# Tuning a minibinder against ThiS

The target is the thiamine biosynthesis protein ThiS from Candidatus Wallbacteria.

Target sequence: MKFKLTLLLNDISHIQKMECVRPLGAPGEFELVMPENAAASGPEGRVTVAGLLAFLGIDPEKDVIFVIINKKITFADVELHDLDHVELLAAVDGG

Starting minibinder: DLNGLKKFKIRIYYYDKDGEPYFFRDVYVDAKSPKELVEWIASRFKPKDDYEYYLTYDADGNVSDVRIYNKKNGNYLEFEIEV

Computed backbone of the complex, before any changes:
């Protein structure tokens, strides 16, 4: 399953080191090729927002992060699909 | 529009300590009301005592703007809600 990631976060260094993450040329933009079993921590065979965040090492209880999927902001743990554009936006980091 | 949901457009602004906006994003959300949307936005900010909230209402009494001030670093976010 492939995702386009736009990361507007304070520190992405650990994510940039991941073998499955490839930069796309623009700052903060990456392709993630996710093995099906690596992010399926929820119901069998489904990748969700929570699963993706856990895979990236992001704890939404510790960091205030907004999740945008295909230009639509979500506040629920929705299912992700192949080729989704996922944007992770840090809510309160000033810079 | 279906099942009582309305599509809202939200503009997200970041403001630094000098009051200068340095980023904004237009995003969409389906919600039953602007009030429900504000509740969802506010739920992301924890612990709640670290933040102050400032709401602006339109002429119909619907919330149209949410500003969230971080007491610890002096930065704030703004969510402008458009129908």
């Amino acid at each position: 399953m492939k995702f386009k990631l736009t990361l507007l976060l304070n520190d992405i260094s650990h994510i940039q080191k991941m073998e499955c993450v490839r930069p796309l040329g623009a700052p903060g933009e990456f392709e993630l090729v996710m093995p099906e079993n690596a992010a399926a921590s929820g119901p069998e065979g489904r990748v969700t927002v929570a699963g993706l965040l856990a895979f990236l090492g992001i704890d939404p209880e510790k960091d205030v992060i907004f999740v945008i999927i295909n230009k639509k902001i979500t506040f629920a743990d929705v299912e992700l699909h192949d080729l989704d554009h996922v944007e992770l936006l840090a809510a309160v980091d000033g810079g | 529009d279906l099942n009582g949901l309305k599509k809202f457009k939200i503009r997200i602004y970041y403001y630094d300590k000098d009051g200068e906006p340095y980023f904004f994003r237009d995003v969409y959300v389906d919600a039953k009301s602007p009030k429900e949307l504000v509740e969802w936005i506010a739920s992301r900010f924890k612990p709640k005592d670290d933040y102050e909230y400032y709401l602006t209402y339109d002429a119909d009494g619907n919330v149209s703007d949410v500003r969230i001030y971080n007491k610890k670093n002096g930065n704030y976010l703004e969510f402008e809600i458009e129908v």

All structures and binding effects described here are computed, not measured.

## Trial 1: I10Q+F23Y

The binder's Ile10 grazes target Ile73, and its Phe23 rests on target Leu8 and Leu89. Scored against ThiS, the variant shows a large loss in predicted affinity. No reliable pose emerges. Both replacements bring polar groups to greasy surfaces, which may be the cost.

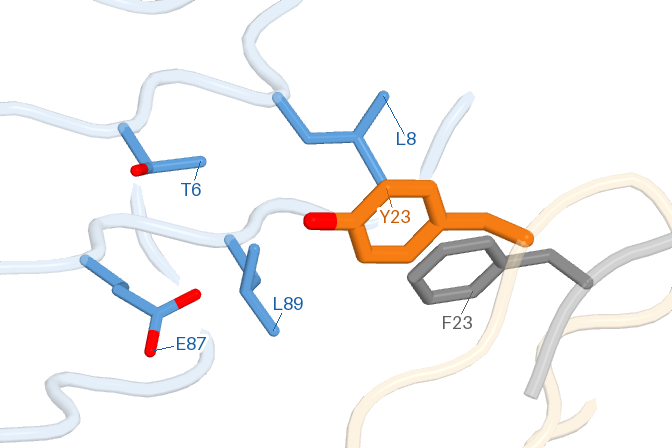
F23Y near Thr6, Leu8, Glu87 and Leu89, with the old side chain gray, the new one orange and target residues blue. The close-ups each come from a single predicted structure, whose polar contacts are dashed; the discussion ignores those that don't recur across predictions.

## Trial 2: Y14V+W40S

The binder's Tyr14 hydrogen-bonds to the backbone of target Ala90, while Trp40 lies against target Phe75. Set against the baseline, still the starting design, this variant is a weaker predicted binder.

Ser40 still meets Phe75, but Val14 only brushes target Val92, and binder Phe24 displaces Phe23 on the target's leucines. Valine cannot supply tyrosine's hydrogen bond, a plausible contributor.

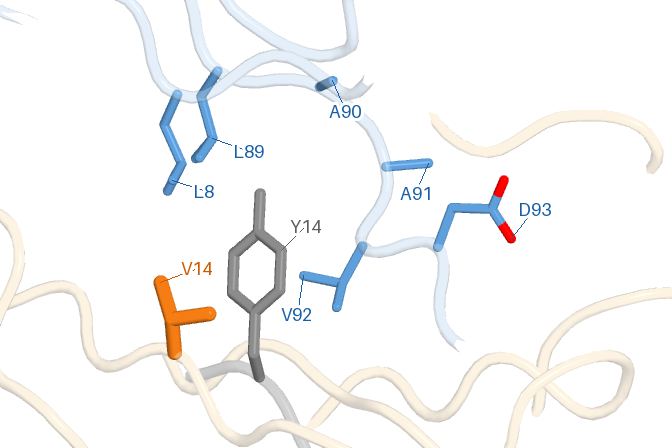
Y14V near target Leu8, Leu89, Ala90 and Val92.

## Trial 3: V27A+F79L

Val27, on the binder's second strand, touches target Ile68 and Ile73; Phe79, on its fifth, touches target Phe66. Scoring places the variant above the baseline in predicted affinity, so both replacements carry forward.

The smaller residues keep those partners, and the binder's Ile10, Phe23 and Leu77 now settle against target Ile73, Thr6 and Phe66, respectively. Less bulk may let the surfaces fit more closely.

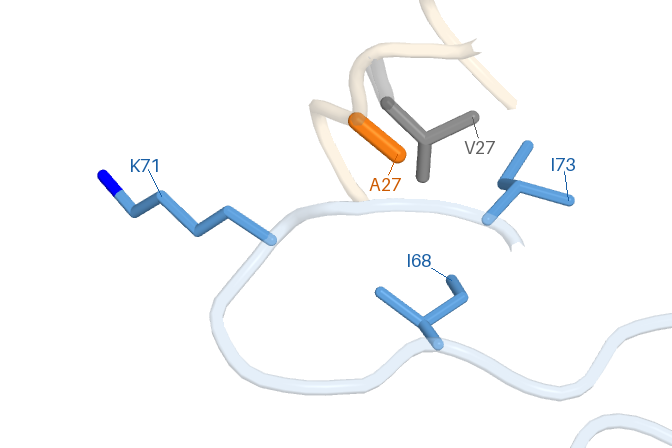
V27A near target Ile68, Lys71 and Ile73.

## Trial 4: N73M+L77V

The binder's loop residue Asn73 hydrogen-bonds to the backbone of target Asp93, and Leu77 leans on target Phe66. With these replacements, predicted binding stays about put, as does the baseline.

Met73 lies against target Gly94, and Val77 switches to target Val92. The new packing may offset what is given up.

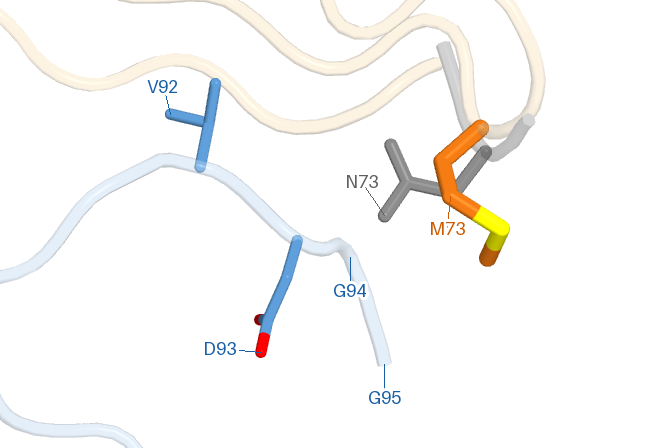
N73M beside the target's Val92 to Gly95.

## Trial 5: L37E+L77W

Leu37, in the binder's helix, has only a glancing contact with target Phe75, while Leu77 sits on target Phe66. The variant shows a large loss in computed affinity.

Glu37 finds no stable partner. Trp77 spreads across target Phe66, Ala90 and Ala91, the pose shifts, and binder Tyr14 loses its hydrogen bond and leucine contacts. The bulky ring may pry the interface out of position, though the new charge could also hurt.

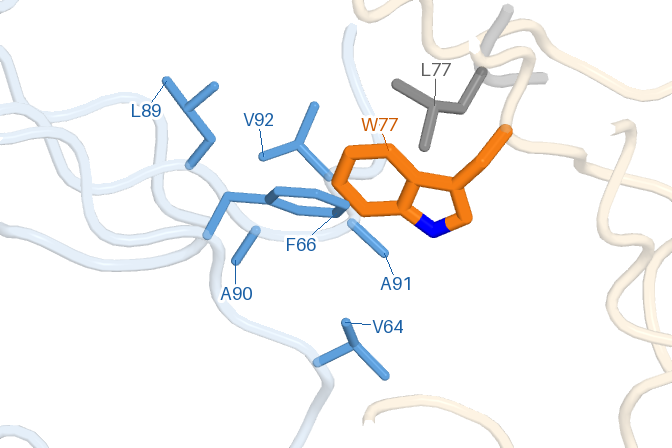
L77W near target Phe66, Ala90, Ala91 and Val92.

## Trial 6: I12W+F45V

The binder's Ile12 contacts target Phe66, and Phe45 covers target Ile65 and Ala91. Against the baseline, this variant is predicted to be a much weaker binder.

Trp12 reaches target Ile68, Ile73 and Leu89 instead, Val45 keeps only Ile65, and binder Leu77 leaves Phe66. New salt bridges to target Glu29 and Lys71 apparently cannot make up for disturbed packing around Phe66.

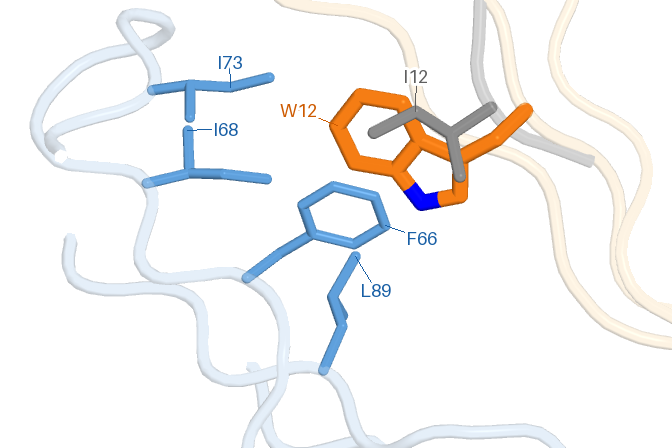
I12W among target Phe66, Ile68, Ile73 and Leu89.

## Trial 7: Y14K+Y76R

Besides its hydrogen bond, binder Tyr14 now nestles against target Leu8, Leu89 and Val92. Tyr76 just skims Val92. Scoring puts the variant's predicted affinity below the baseline.

Lys14 forms a salt bridge with target Asp93, Arg76 remains peripheral, and binder Phe24 again displaces Phe23. An exposed ion pair is probably a poor substitute for a ring that both packs and hydrogen-bonds.

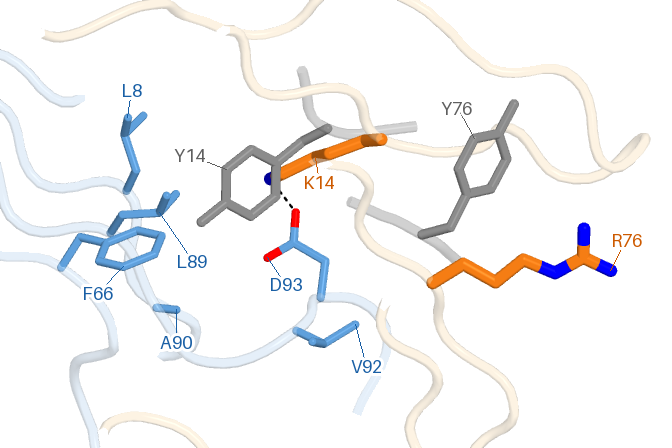
Y14K+Y76R near target Leu8, Leu89, Ala90, Val92 and Asp93.

## Trial 8: I10V+N70A

The binder's Ile10 touches target Ile73, while Asn70 rests on target Val92 and hydrogen-bonds to its backbone. Predicted binding holds roughly steady, and neither replacement is kept.

Val10 retains its contact. Ala70 hardly reaches Val92, but binder Asn75 moves against it, perhaps compensating for the missing bond.

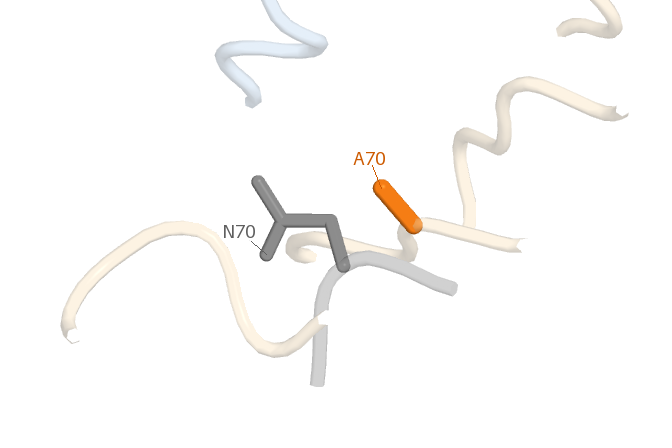
N70A, with the old binder superimposed on the new pose and no target residue near enough to draw.

## Trial 9: I12T+W40F

The binder's Ile12 and Trp40 meet target Phe66 and Phe75, respectively. Scored against the target, the variant loses predicted affinity.

Both new residues keep their partners, but binder Leu77 comes off Phe66. Threonine's smaller, more polar side chain may loosen this hydrophobic cluster, although a role for Phe40 cannot be excluded.

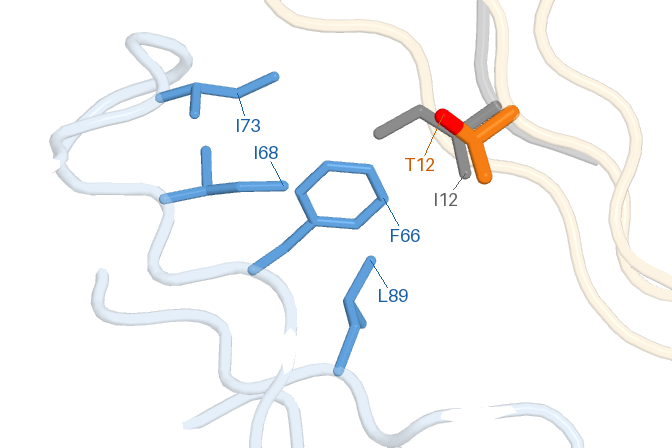
I12T near target Phe66, Ile68, Ile73 and Leu89.

## Trial 10: N73Y+L79M

Binder Asn73 bonds to the backbone of target Asp93, and Leu79 adjoins target Phe66. The variant is predicted to be about equivalent to the baseline, which stands.

Tyr73 trades the hydrogen bond for packing on target Asp93 and Gly94. Met79 stays on Phe66, suggesting that a flexible hydrophobic chain can do leucine's job.

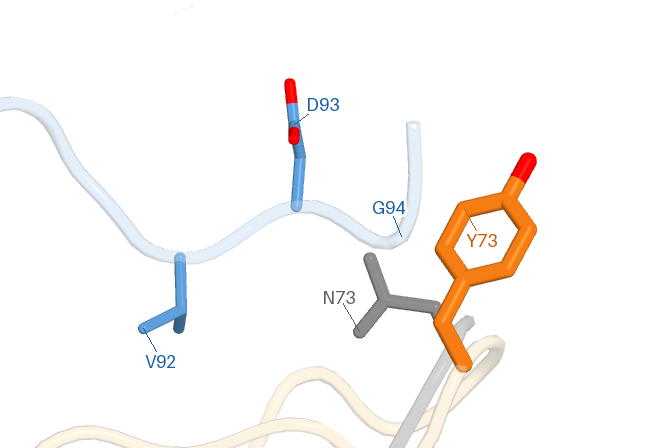
N73Y beside target Val92, Asp93 and Gly94.

## Trial 11: I41T+N70R

Ile41, in the binder's helix, touches target Phe66, while Asn70 bonds to the backbone of target Val92. Scoring places predicted binding about level with the baseline, so neither replacement carries forward.

Thr41 keeps its contact, and Arg70 forms a salt bridge with target Asp93. This edge of the site seems to accept different kinds of polar interaction.

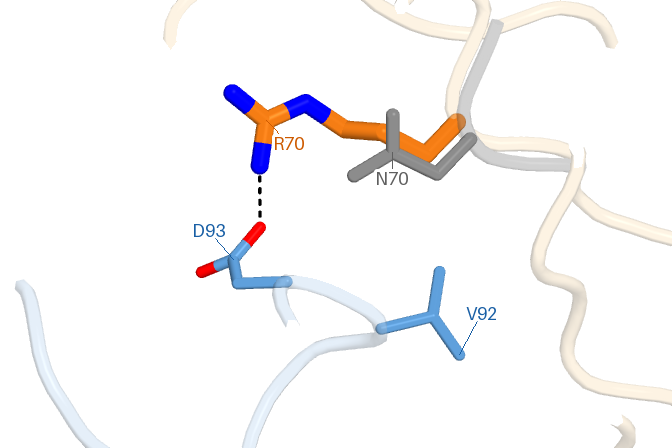
N70R beside target Val92 and Asp93.

## Trial 12: W40E+N73S

The binder's Trp40 lies on target Phe75, and Asn73 hydrogen-bonds to the backbone of target Asp93. With this pair, predicted binding goes up, and the variant becomes the baseline.

Glu40 still touches Phe75, now joined by binder Ile41 and Arg44, though Arg44 gives up hydrogen bonds to the target backbone at Pro60 and Val64. Ser73 keeps the Asp93 bond and adds contact with target Gly94. The helix may seat better around Phe75, the loop may fit more snugly, or both.

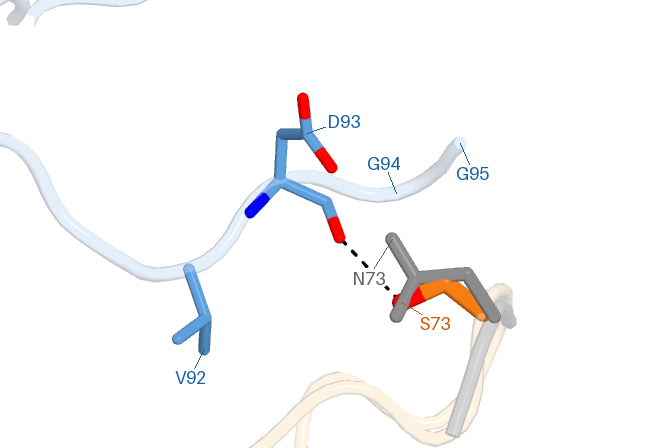
N73S beside the target's Val92 to Gly95.

## Trial 13: R25V+Y28V

Binder Arg25 makes a salt bridge with target Glu87, and Tyr28 pairs backbone to backbone with target Lys71 and Ile73. The variant shows essentially no change in predicted affinity and is set aside.

Val25 exchanges the salt bridge for packing on target Ile68. Val28 preserves the pairing, as expected for main-chain hydrogen bonds and a residue well suited to strands.

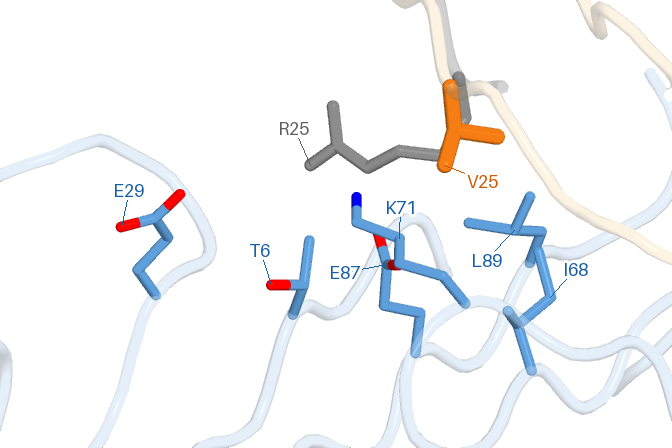
R25V near target Glu29, Ile68 and Glu87.

## Trial 14: F23I+E40I

The binder's Phe23 spans target Thr6, Leu8 and Leu89, and Glu40 borders target Phe75. Set against the baseline, the variant is a far weaker predicted binder.

Ile40 stays on Phe75, but Ile23 reaches only Leu8. Binder Ile12 and Ile41 also leave target Phe66, and Asn70 loses its hydrogen bond. Poorer coverage at position 23 may help unsettle the wider interface.

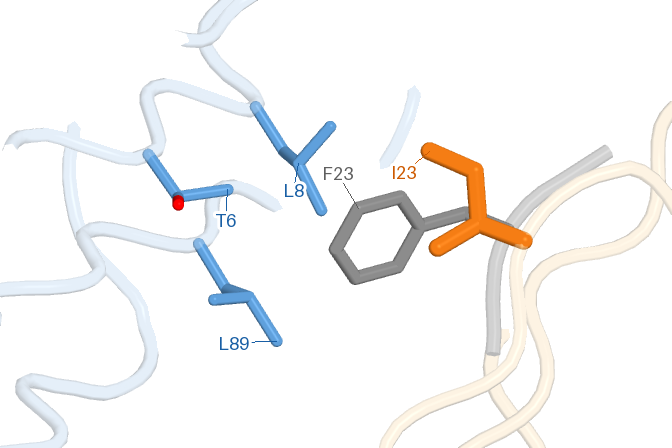
F23I near target Thr6, Leu8 and Leu89.

## Trial 15: I12V+L77H

The binder's Ile12 and Leu77 both press on target Phe66. Scoring puts this variant far below the baseline in predicted affinity.

Val12 has no lasting target contact, and His77 turns to target Ala91. Binder Phe45 moves onto Phe66, but Tyr14, Phe23 and Val29 each lose contacts. Shortening one neighbor of Phe66 while making another polar probably undermines the core.

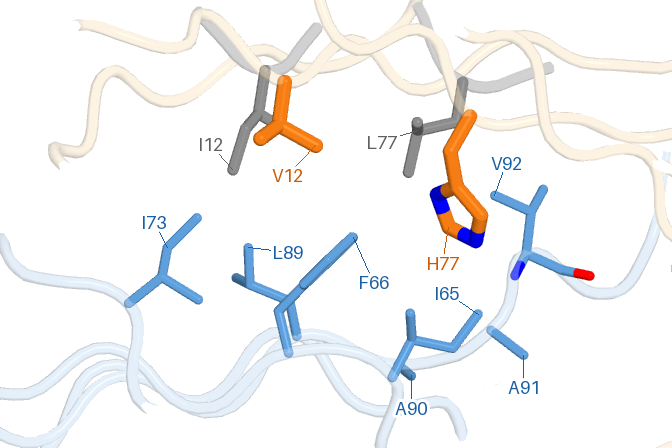
I12V+L77H around target Phe66, Leu89 and Ala91.

## Trial 16: F23L+V29A

Binder Phe23 covers target Thr6, Leu8 and Leu89, while Val29 bridges target Ile73 and Phe75. With these replacements, predicted binding goes down.

Leu23 retains only Leu8, and Ala29 only Ile73. Binder Arg25 shifts onto the target's leucines, and Tyr14 slips off Leu8. As with isoleucine, hydrophobicity at position 23 seems insufficient without the ring's breadth, though Ala29 may share the cost.

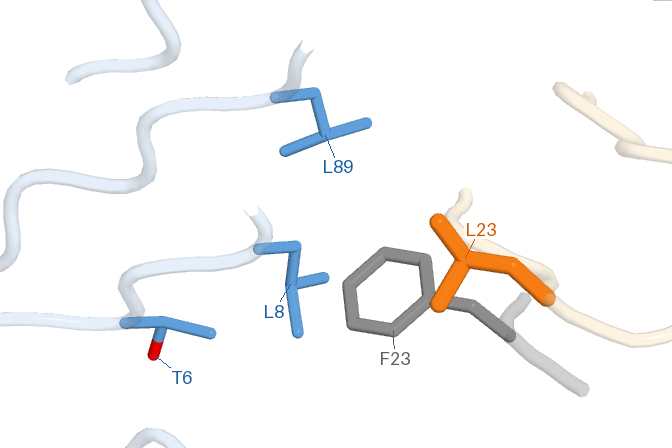
F23L near target Thr6, Leu8 and Leu89.

## Trial 17: I41V+N75I

The binder's Ile41 touches target Phe66 and Phe75, and Asn75 hydrogen-bonds to the backbone of target Asp93. Scored against the target, the variant shows a loss in predicted affinity.

Val41 keeps both partners. Ile75 rests on target Val92 but cannot make the side-chain hydrogen bond, and binder Ser73 loses its own bond to Asp93. That weakened polar network is the likelier cause.

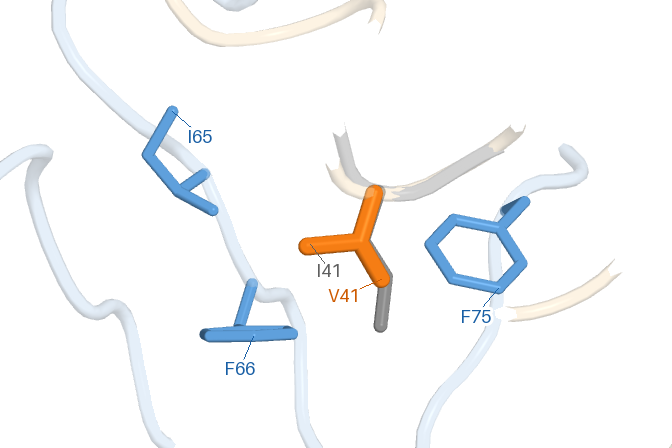
I41V near target Ile65, Phe66 and Phe75.

## What ThiS wants from a binder

The best design comes from trial 12 and carries V27A+W40E+N73S+F79L. It is predicted to bind far better than the starting design, with a confidently modelled interface.

Final sequence: DLNGLKKFKIRIYYYDKDGEPYFFRDAYVDAKSPKELVEEIASRFKPKDDYEYYLTYDADGNVSDVRIYNKKSGNYLELEIEV

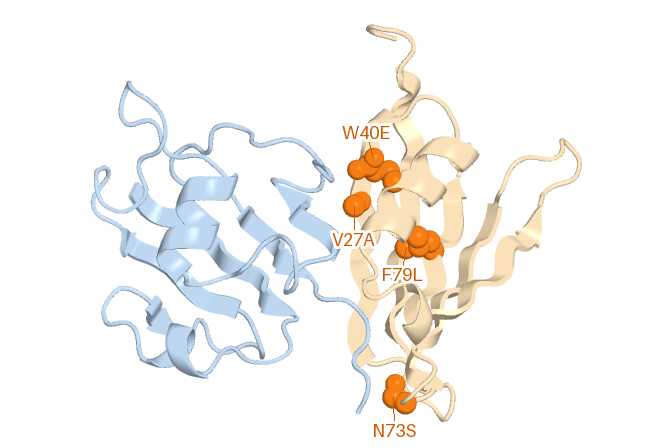
The final complex, with the target pale blue, the binder pale orange and side chains that differ from the start as orange spheres.

Replacements came in pairs, so individual preferences are inferences. The predictions favor medium-sized hydrophobic residues around target Phe66, supplied by binder Ile12, Ile41, Leu77 and Leu79. They also favor the binder's Tyr14 and Phe23 over target Leu8 and Leu89, with Tyr14 bonding to the backbone of target Ala90.

The binder's second strand pairs with the target backbone at Lys71 and Ile73, where a small Ala27 and a hydrophobic Val29 fit well. Target Phe75 needs no aromatic partner at binder position 40, where glutamate serves. Near target Val92 and Asp93, the favored design uses small hydrogen-bonding residues, Asn70, Ser73 and Asn75, although positions 70 and 73 tolerate alternatives.

The predictions argue against replacing Tyr14, Phe23 or Ile12, placing tryptophan or histidine at position 77, making position 75 hydrophobic, or giving up hydrophobic packing for extra salt bridges.